The binder covers two neighboring features of bacterial riboflavin synthase: a loop with exposed backbone and hydrophobic side chains, and a helix near the C-terminus that presents several leucines and a tyrosine.

Target sequence: MFTGLIEKIGQIKKIQSDLKPTRLSIKTPFSKSLKIGESVAVNGVCLTVNKKKEDSFDIDIMPETLNCTTLGSLQKNDLVNLERALKLNDRLGGHFVQGHVDGVGTTKNIQQNKNGYRITIIPPPSLKKYIAHKGSIAVDGVSLTVSKLNKASFEIALIPHTLKNTTLARLKKNDKVNLEIDLLTRYLEHLQT

Starting binder, a 63-residue helical minibinder: MTPEERRQKLLRDAQVHLAMAQVMLARHENAPDAGSPETQAKIRYYRRLIAALRILIRRLKAQ

Computed backbone of the complex, before any changes:
């Protein structure tokens, strides 16, 4: 369980795609404090630590996860959002994030002006009904509010803290992002059908 | 997966999420800052989630 409040930006150190399952090595300052078997969200994907070193940790990625998330497109030196799993006595600062990606969105437009920093994202059509104006969504594991809803896209507004502490400031037009819809929105939609 | 297997998985998932939402609601209600607007927004979120989950669980059990 996660909050969508990113703790650190990590960097891909090594990708061993010839292993089964594929192994990813991620460089991060907090690798020393991780425990083998602990869950970490990587761009919003919940993964299990299976090895650690002084400045890095390893995770294994199943074939379905590679195919259904942006993790299959990662390259050495790419930056990723990292969040450790919640401890029992923590309260949520963001919203309820499972670390189970529902689909991959495409960055359509990025605007930076005196009215702020805004990103327009095209979701998979199947997710559109779960995305609501002023609702919550996780984008690459980052808890965000939908500021505008269009026919085929949605817009998020980024505050300075999010720009500073996540990979979202580095997004470019046509970049892919992991999307996880809000649990409340998912269950409300289940009830309408 | 069969339709019955999908129904049972959805039911198990909903029951787990209900239990977690109830724990999180209690923590926010009992927090020193429970009166703050931010904490009140979390309390409203979890109450709505719990209500939706209770309805869904009843429907899934009735099938």
């Amino acid at each position: 369980m996660f909050t969508g409040l990113i703790e650190k930006i990590g960097q891909i150190k090594k990708i061993q795609s010839d292993l089964k399952p594929t192994r990813l090595s991620i460089k991060t300052p907090f690798s020393k404090s991780l425990k083998i078997g602990e869950s970490v969200a990587v761009n919003g994907v919940c993964l299990t630590v299976n090895k650690k070193k002084e400045d890095s940790f390893d995770i294994d990625i199943m074939p379905e996860t590679l195919n259904c998330t942006t993790l299959g497109s990662l390259q050495k030196n790419d930056l990723v959002n990292l969040e450790r799993a919640l401890k029992l006595n923590d309260r949520l600062g963001g919203h309820f994030v499972q670390g189970h990606v529902d689909g991959v969105g495409t960055t359509k437009n990025i605007q930076q002006n005196k009215n702020g920093y805004r990103i327009t994202i095209i979701p998979p059509p199947s997710l559109k009904k779960y995305i609501a104006h002023k609702g919550s969504i996780a984008v690459d594991g980052v808890s965000l509010t939908v500021s505008k809803l269009n026919k085929a896209s949605f817009e998020i507004a980024l505050i300075p803290h999010t720009l500073k502490n996540t990979t979202l400031a580095r997004l470019k037009k046509n970049d892919k992002v992991n999307l996880e819809i809000d649990l409340l929105t998912r269950y409300l939609e289940h009830l309408q059908t | 997966m069969t339709p019955e297997e999908r129904r049972q998985k959805l039911l198990r998932d909903a029951q787990v999420h209900l239990a977690m939402a109830q724990v999180m609601l209690a923590r926010h209600e009992n927090a020193p800052d429970a009166g703050s607007p931010e904490t009140q927004a979390k309390i409203r979120y979890y109450r709505r989630l719990i209500a939706a989950l209770r309805i869904l669980i009843r429907r899934l059990k009735a099938q």

The target loop runs from Leu86 to Gln98, with the target's Met1 nearby, and the helical patch spans Leu183 to Leu191. All structures and outcomes here are computed rather than measured, so every effect on binding is a prediction. Each mutant is built on the template, meaning the best design so far.

## Mutant 1

The swaps are Arg27→Ala/Ile55→Phe. Arg27, on the binder's first helix, hydrogen-bonds to the backbone of target Leu88 and Asp90. Ile55, on the second helix, rests against target Leu191.

The mutant is predicted to bind more weakly, and the template stays. Ala27 only grazes target Arg91, while Phe55 keeps the Leu191 contact. Alanine may be too small to cover the loop, though either swap could be responsible.

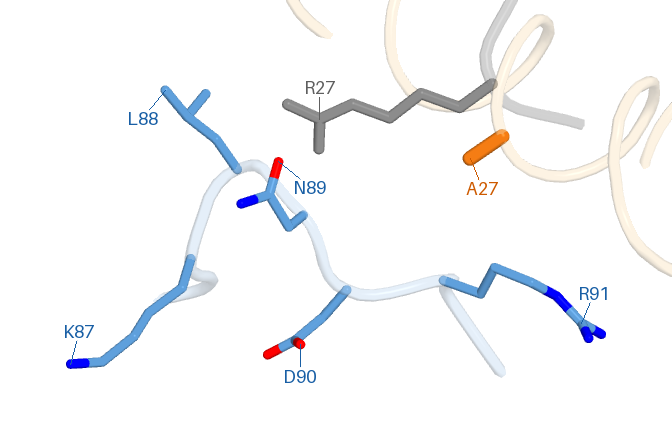
Arg27→Ala beside target Leu88, Asp90 and Arg91, with the old side chain gray, the new one orange and target residues blue. Only one of the repeated predictions is pictured each time, with dashes for its possible hydrogen bonds; only those that persist from model to model count as bonds in the text.

## Mutant 2

In Val23→Arg/Tyr46→Leu, the first-helix valine has no stable partner, and the second-helix tyrosine lies against target Leu92.

The calculation favors the pair, and this becomes the template. Leu46 reaches both Leu92 and Phe96 of the target, Arg23 brushes Leu88, and binder His28 gains a hydrogen bond to the Leu92 backbone. Leucine plausibly fits this hydrophobic patch better, but its contribution is not isolated.

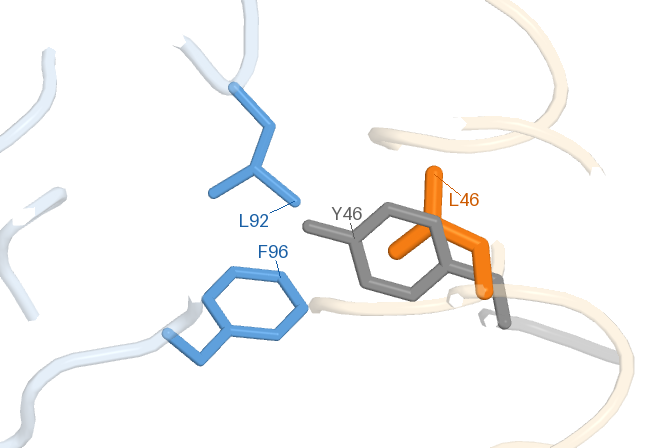
Tyr46→Leu with target Leu92 and Phe96.

## Mutant 3

Tyr45→Arg/Leu49→Ile/Leu56→Thr alters the second helix. Tyr45 lies among target Leu92, His95 and Leu184 and hydrogen-bonds to Asp182 and the Phe96 backbone. Leu49 contacts target Phe96, Leu183 and Leu184, while Leu56 covers Tyr187, His190 and Leu191.

This mutant comes out far behind in the prediction. Arg45 forms a salt bridge with Asp182 but loses the tyrosine's other contacts, Ile49 loses Leu183, and Thr56 loses Leu191. The charge pair probably cannot repay the lost packing.

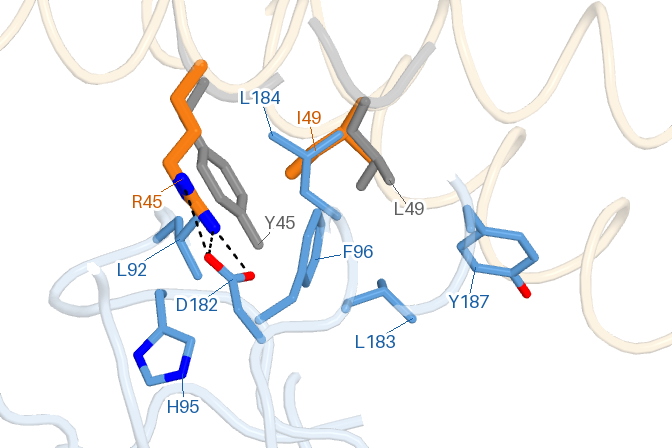
Tyr45→Arg/Leu49→Ile near target Phe96, Asp182, Leu183 and Leu184.

## Mutant 4

Met20→Tyr/Tyr45→Phe/Leu49→Met changes a first-helix contact with target Met1, plus two residues that span the target's loop and helix.

The calculation strongly disfavors it. The binder cannot be placed reliably, so there are no new contacts to interpret. Phenylalanine lacks the hydroxyl that can bond to target Asp182, which is one possible cost.

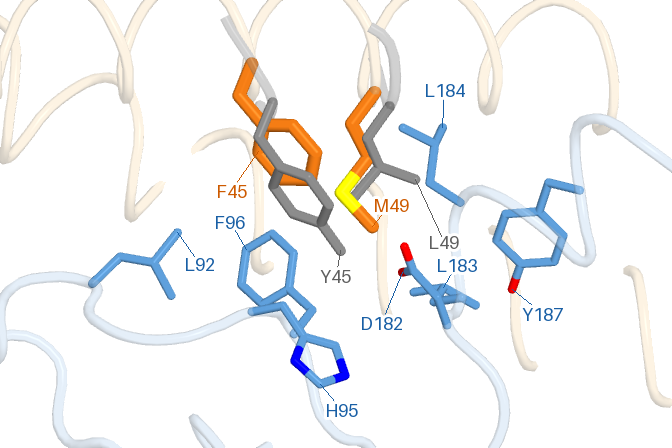
Tyr45→Phe/Leu49→Met with target Leu92, Phe96, Asp182 and Leu184.

## Mutant 5

The swaps are Lys42→Arg/Leu56→Ile. Lys42, on the second helix, hydrogen-bonds to the backbone of target Gly93 and Gly94, and Leu56 sits on the target helix.

The pair is predicted to be neutral and is not kept. Arg42 retains the Gly94 bond, and Ile56 still meets target Tyr187, His190 and Leu191. Conserving charge at one site and hydrophobic size at the other likely explains the tolerance.

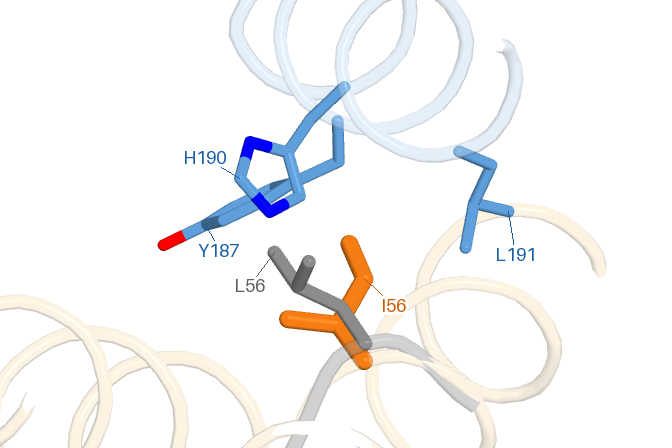
Leu56→Ile against target Tyr187, His190 and Leu191.

## Mutant 6

Lys42→Glu/Leu53→Phe replaces the lysine bonded to the target's glycines and a second-helix leucine touching target Tyr187.

Binding is predicted to be much weaker. No dependable arrangement of the complex emerges, so contacts offer no explanation. Glutamate cannot donate hydrogen bonds to backbone carbonyls, and phenylalanine might crowd Tyr187.

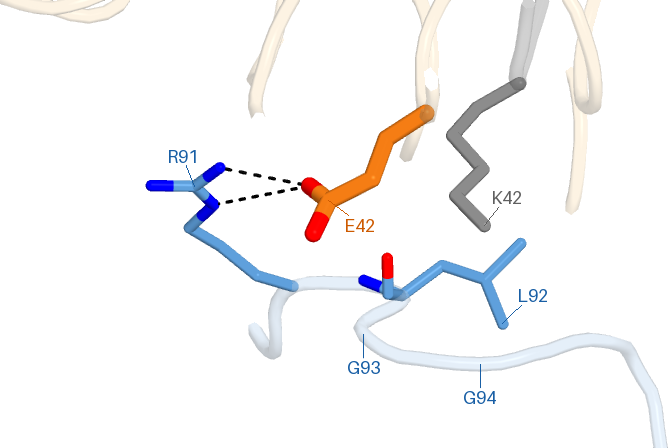
Lys42→Glu beside target Arg91, Leu92, Gly93 and Gly94.

## Mutant 7

In Arg27→Val/Lys42→Ser/Ala52→Val, the arginine and lysine both bond to the target loop's backbone. Ala52, on the second helix, scarcely reaches target Leu188 and Leu191.

The mutant comes out ahead in the prediction, and all three swaps enter the template. Val52 nestles among target Leu184, Tyr187, Leu188 and Leu191. Ser42 bonds to the target's Leu92 backbone, while Val27 only skims the loop. Fuller hydrophobic packing at position 52 may outweigh the lost arginine bonds, although no mutant tests it alone.

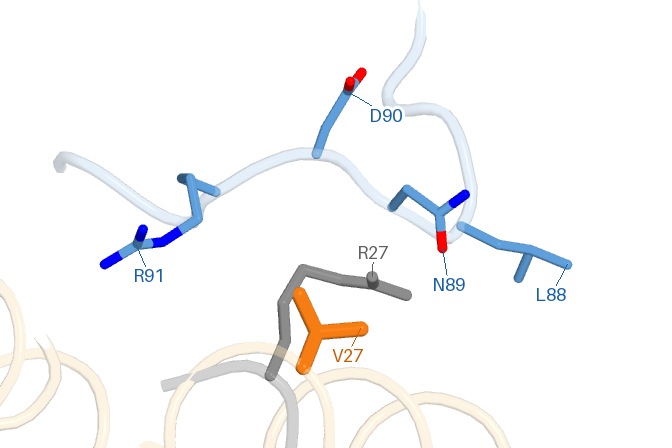
Arg27→Val along target Leu88, Asn89, Asp90 and Arg91.

## Mutant 8

The swaps are Asp13→Ser/Val27→Ser/Arg59→His. Asp13, on the first helix, lightly touches target Tyr187, and Val27 skims the loop. Arg59, late in the second helix, hydrogen-bonds to the backbone of target Leu191 and Thr193.

Together they are predicted to be strongly deleterious. Ser13 gains a hydrogen bond to Tyr187, but Ser27 only brushes target Asn89 and His59 has no lasting contact. Histidine may be too short to reach the end of the target helix.

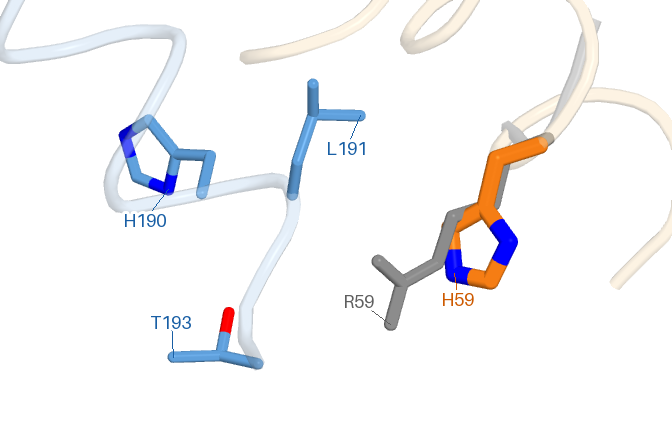
Arg59→His near target His190, Leu191 and Thr193.

## Mutant 9

Arg23→Ile/Tyr45→Gln replaces an arginine lying on target Leu88 and the tyrosine set among target Leu92, His95, Phe96, Asp182 and Leu184.

The prediction puts this mutant far behind. Ile23 keeps the Leu88 contact. Gln45 touches Leu92 and bonds to the target's Gly94 backbone but gives up the ring's other partners, which is probably the main cost.

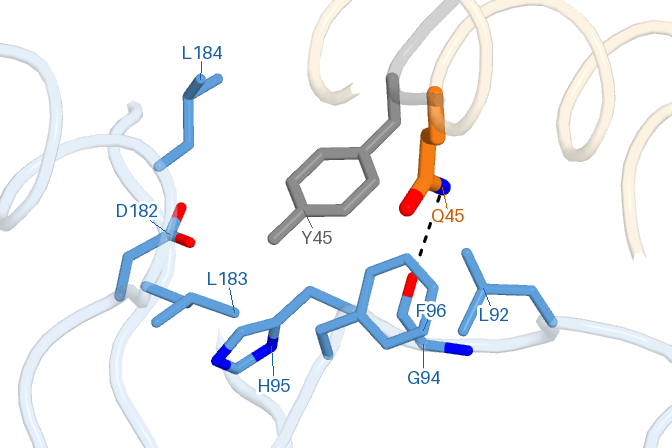
Tyr45→Gln with target Leu92, Gly94, Phe96 and Asp182.

## Mutant 10

In Asp13→Met/Met20→Tyr/Leu49→Ser, the aspartate grazes target Tyr187, Met20 contacts target Met1 and Phe96, and the leucine spans target Phe96 and Leu184.

The set is heavily disfavored by the calculation. Met13 remains peripheral, Tyr20 adds target Leu86 and Leu88, and Ser49 loses Phe96. A small polar residue in this hydrophobic center may cost more than the tyrosine adds.

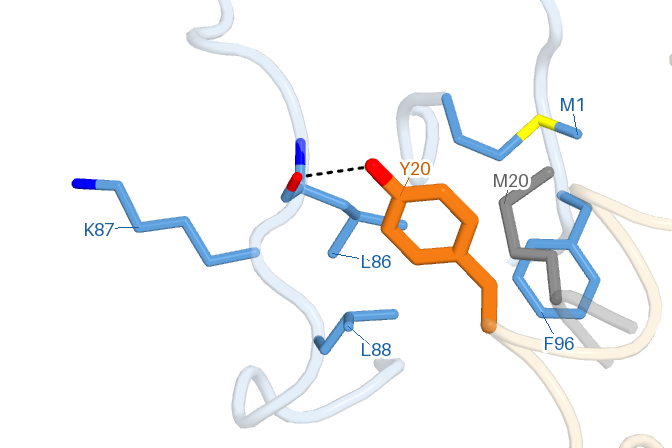
Met20→Tyr among target Met1, Leu86, Leu88 and Phe96.

## Mutant 11

Leu53→Ala/Leu56→Lys/Arg59→Glu changes two leucines touching target Tyr187 and the arginine bonded to the target's terminal backbone.

The mutant is predicted to bind far more weakly. Lys56 and Glu59 both hydrogen-bond to target His190, but neither holds Leu191, and Ala53 hardly reaches Tyr187. New polar bonds appear to be a poor exchange for hydrophobic cover here.

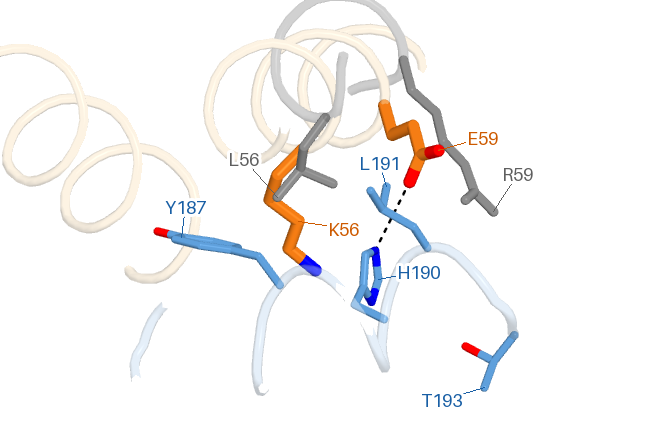
Leu56→Lys/Arg59→Glu with target Tyr187, His190, Leu191 and Thr193.

## Mutant 12

The swaps are Val27→Asn/Tyr45→Glu. Val27 sits loosely by the target loop, while Tyr45 bridges loop and helix and bonds to target Asp182.

The predicted effect is strongly deleterious. Asn27 hydrogen-bonds to target Asn89 and the Leu88 backbone, but Glu45 keeps only a faint contact with Leu92. Losing the ring and placing a negative charge near Asp182 are both plausible penalties.

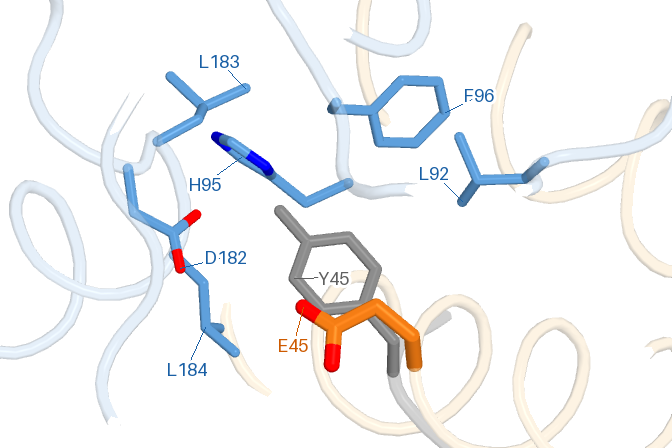
Tyr45→Glu near target Leu92, His95, Phe96 and Asp182.

## Mutant 13

In Val27→Ala/Ala31→Gly/Arg59→Thr, Val27 and Ala31, which lies in the binder's connecting loop, both brush target Arg91. Arg59 bonds to the backbone of target Leu191 and Thr193.

The calculation disfavors this mutant. None of the new residues holds a stable contact, and the salt bridge from binder Asp33 to Arg91 disappears. Shorter side chains seem to loosen both ends of the interface.

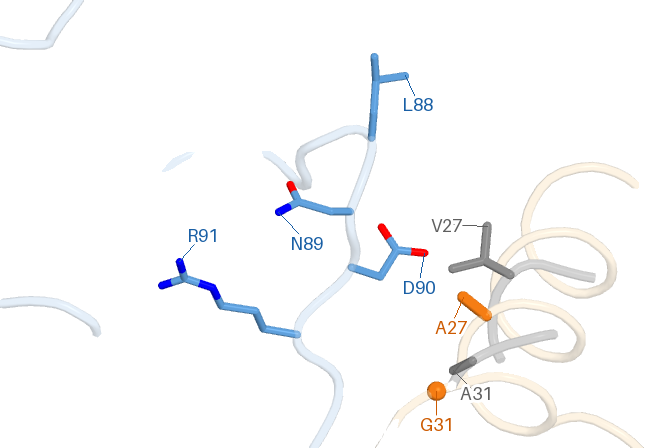
Val27→Ala/Ala31→Gly beside target Leu88, Asn89, Asp90 and Arg91.

## Mutant 14

The swaps are Leu10→Phe/Arg48→Phe/Arg59→Leu. Leu10, on the first helix, contacts target Tyr187 and His190. On the second, Arg48 leans on target Leu184 and Arg59 bonds to the terminal backbone.

Much weaker binding is predicted. Phe10 adds target Arg186, Phe48 keeps Leu184, and Leu59 touches Leu191 without hydrogen bonding. Binder His17 also loses its packing against Tyr187. That loss and the missing backbone bonds may outweigh the added hydrophobic surface.

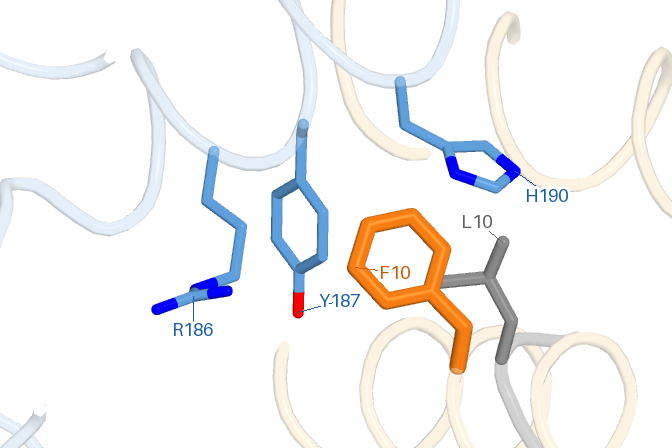
Leu10→Phe against target Arg186, Tyr187 and His190.

## Mutant 15

Met24→His/His28→Asn alters the first helix. Met24 contacts target Leu86, Leu92 and Phe96. His28 lies against target Arg91 and Leu92 and bonds to the Leu92 backbone.

This mutant is predicted to bind more tightly and becomes the template. His24 contacts target Leu86, Leu88 and Phe96 and adds a hydrogen bond to the Asp90 backbone. Asn28 preserves the Leu92 bond, while binder Val27 and Ala31 settle against Arg91. Together the swaps probably seat the binder closer to the loop, adding a polar bond while retaining packing.

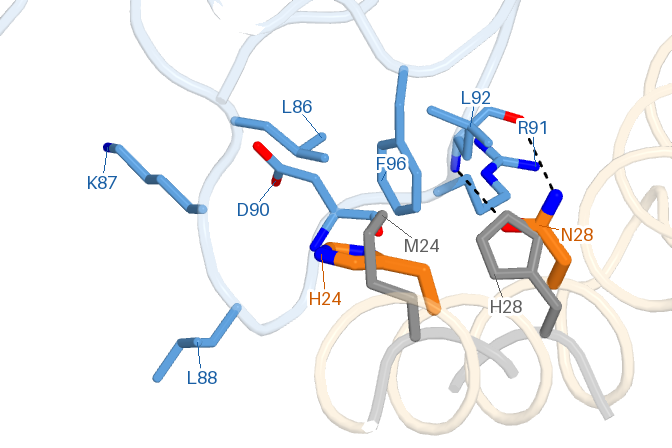
Met24→His/His28→Asn with target Leu86, Leu88, Asp90, Arg91, Leu92 and Phe96.

## Mutant 16

In Ala14→Ile/Leu56→Phe, both original residues touch target Tyr187, one from each binder helix. Leu56 also covers target His190 and Leu191.

The pair falls far behind in the prediction. The new residues keep the same partners, but binder Leu10 and His17 lose their packing on Tyr187, and Leu10 also leaves His190. The extra bulk may push these neighbors away.

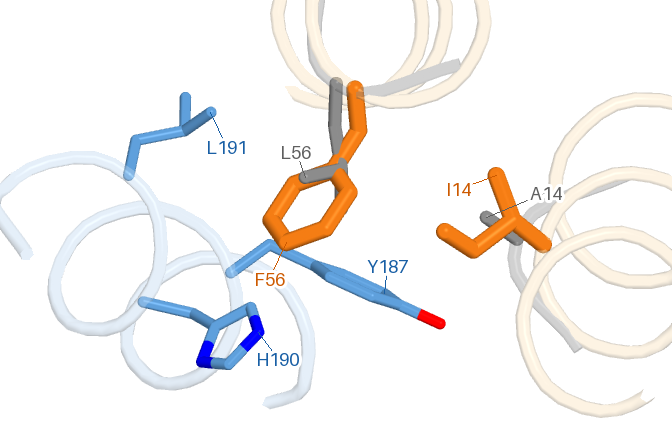
Ala14→Ile/Leu56→Phe around target Tyr187, His190 and Leu191.

## The final design

The best design is mutant 15: MTPEERRQKLLRDAQVHLAMAQRHLAVNENAPDAGSPETQASIRYLRRLIAVLRILIRRLKAQ

It carries Val23→Arg/Met24→His/Arg27→Val/His28→Asn/Lys42→Ser/Tyr46→Leu/Ala52→Val. It comes out far ahead of the start in the prediction, with a confidently modeled interface.

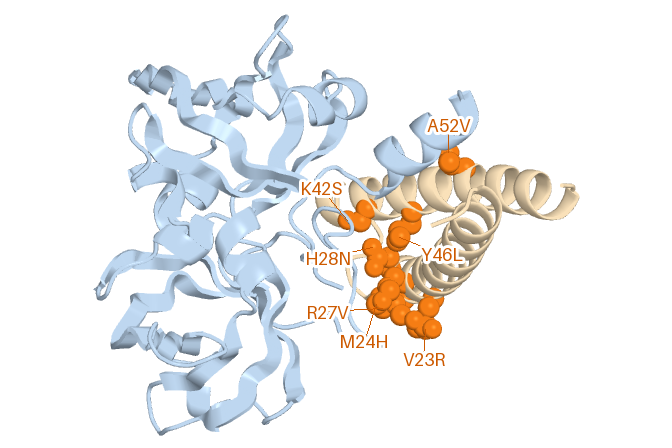
The final complex, with the target pale blue, the binder pale orange and side chains that differ from the start as orange spheres.

## What this target wants

Because the swaps come in groups, preferences at single positions are inferences. At the center, the predictions favor binder Tyr45, which packs between the target's loop and helix and bonds to Asp182. Every mutant replacing it falls far behind. Beside it, leucines at 46 and 49 cover target Leu92, Phe96 and Leu184.

Against the target helix, the predictions favor moderately sized aliphatic side chains: valine at 52, leucine at 10 and 53, and leucine or isoleucine at 56, with a small alanine at 14. Binder His17, never swapped, bonds to target Gln98 and Tyr187, and Arg59 reaches the Leu191 backbone. Along the target loop, compact hydrogen-bonding residues that meet the backbone (binder His24, Asn28 and Ser42) are favored, with Val27, Ala31 and Asp33 surrounding target Arg91.

The calculation disfavors combinations that put polar residues at 49 or 56, glutamate at 42 or 45, shorter side chains at 59, or extra bulk around target Tyr187, even when they gain a contact or hydrogen bond.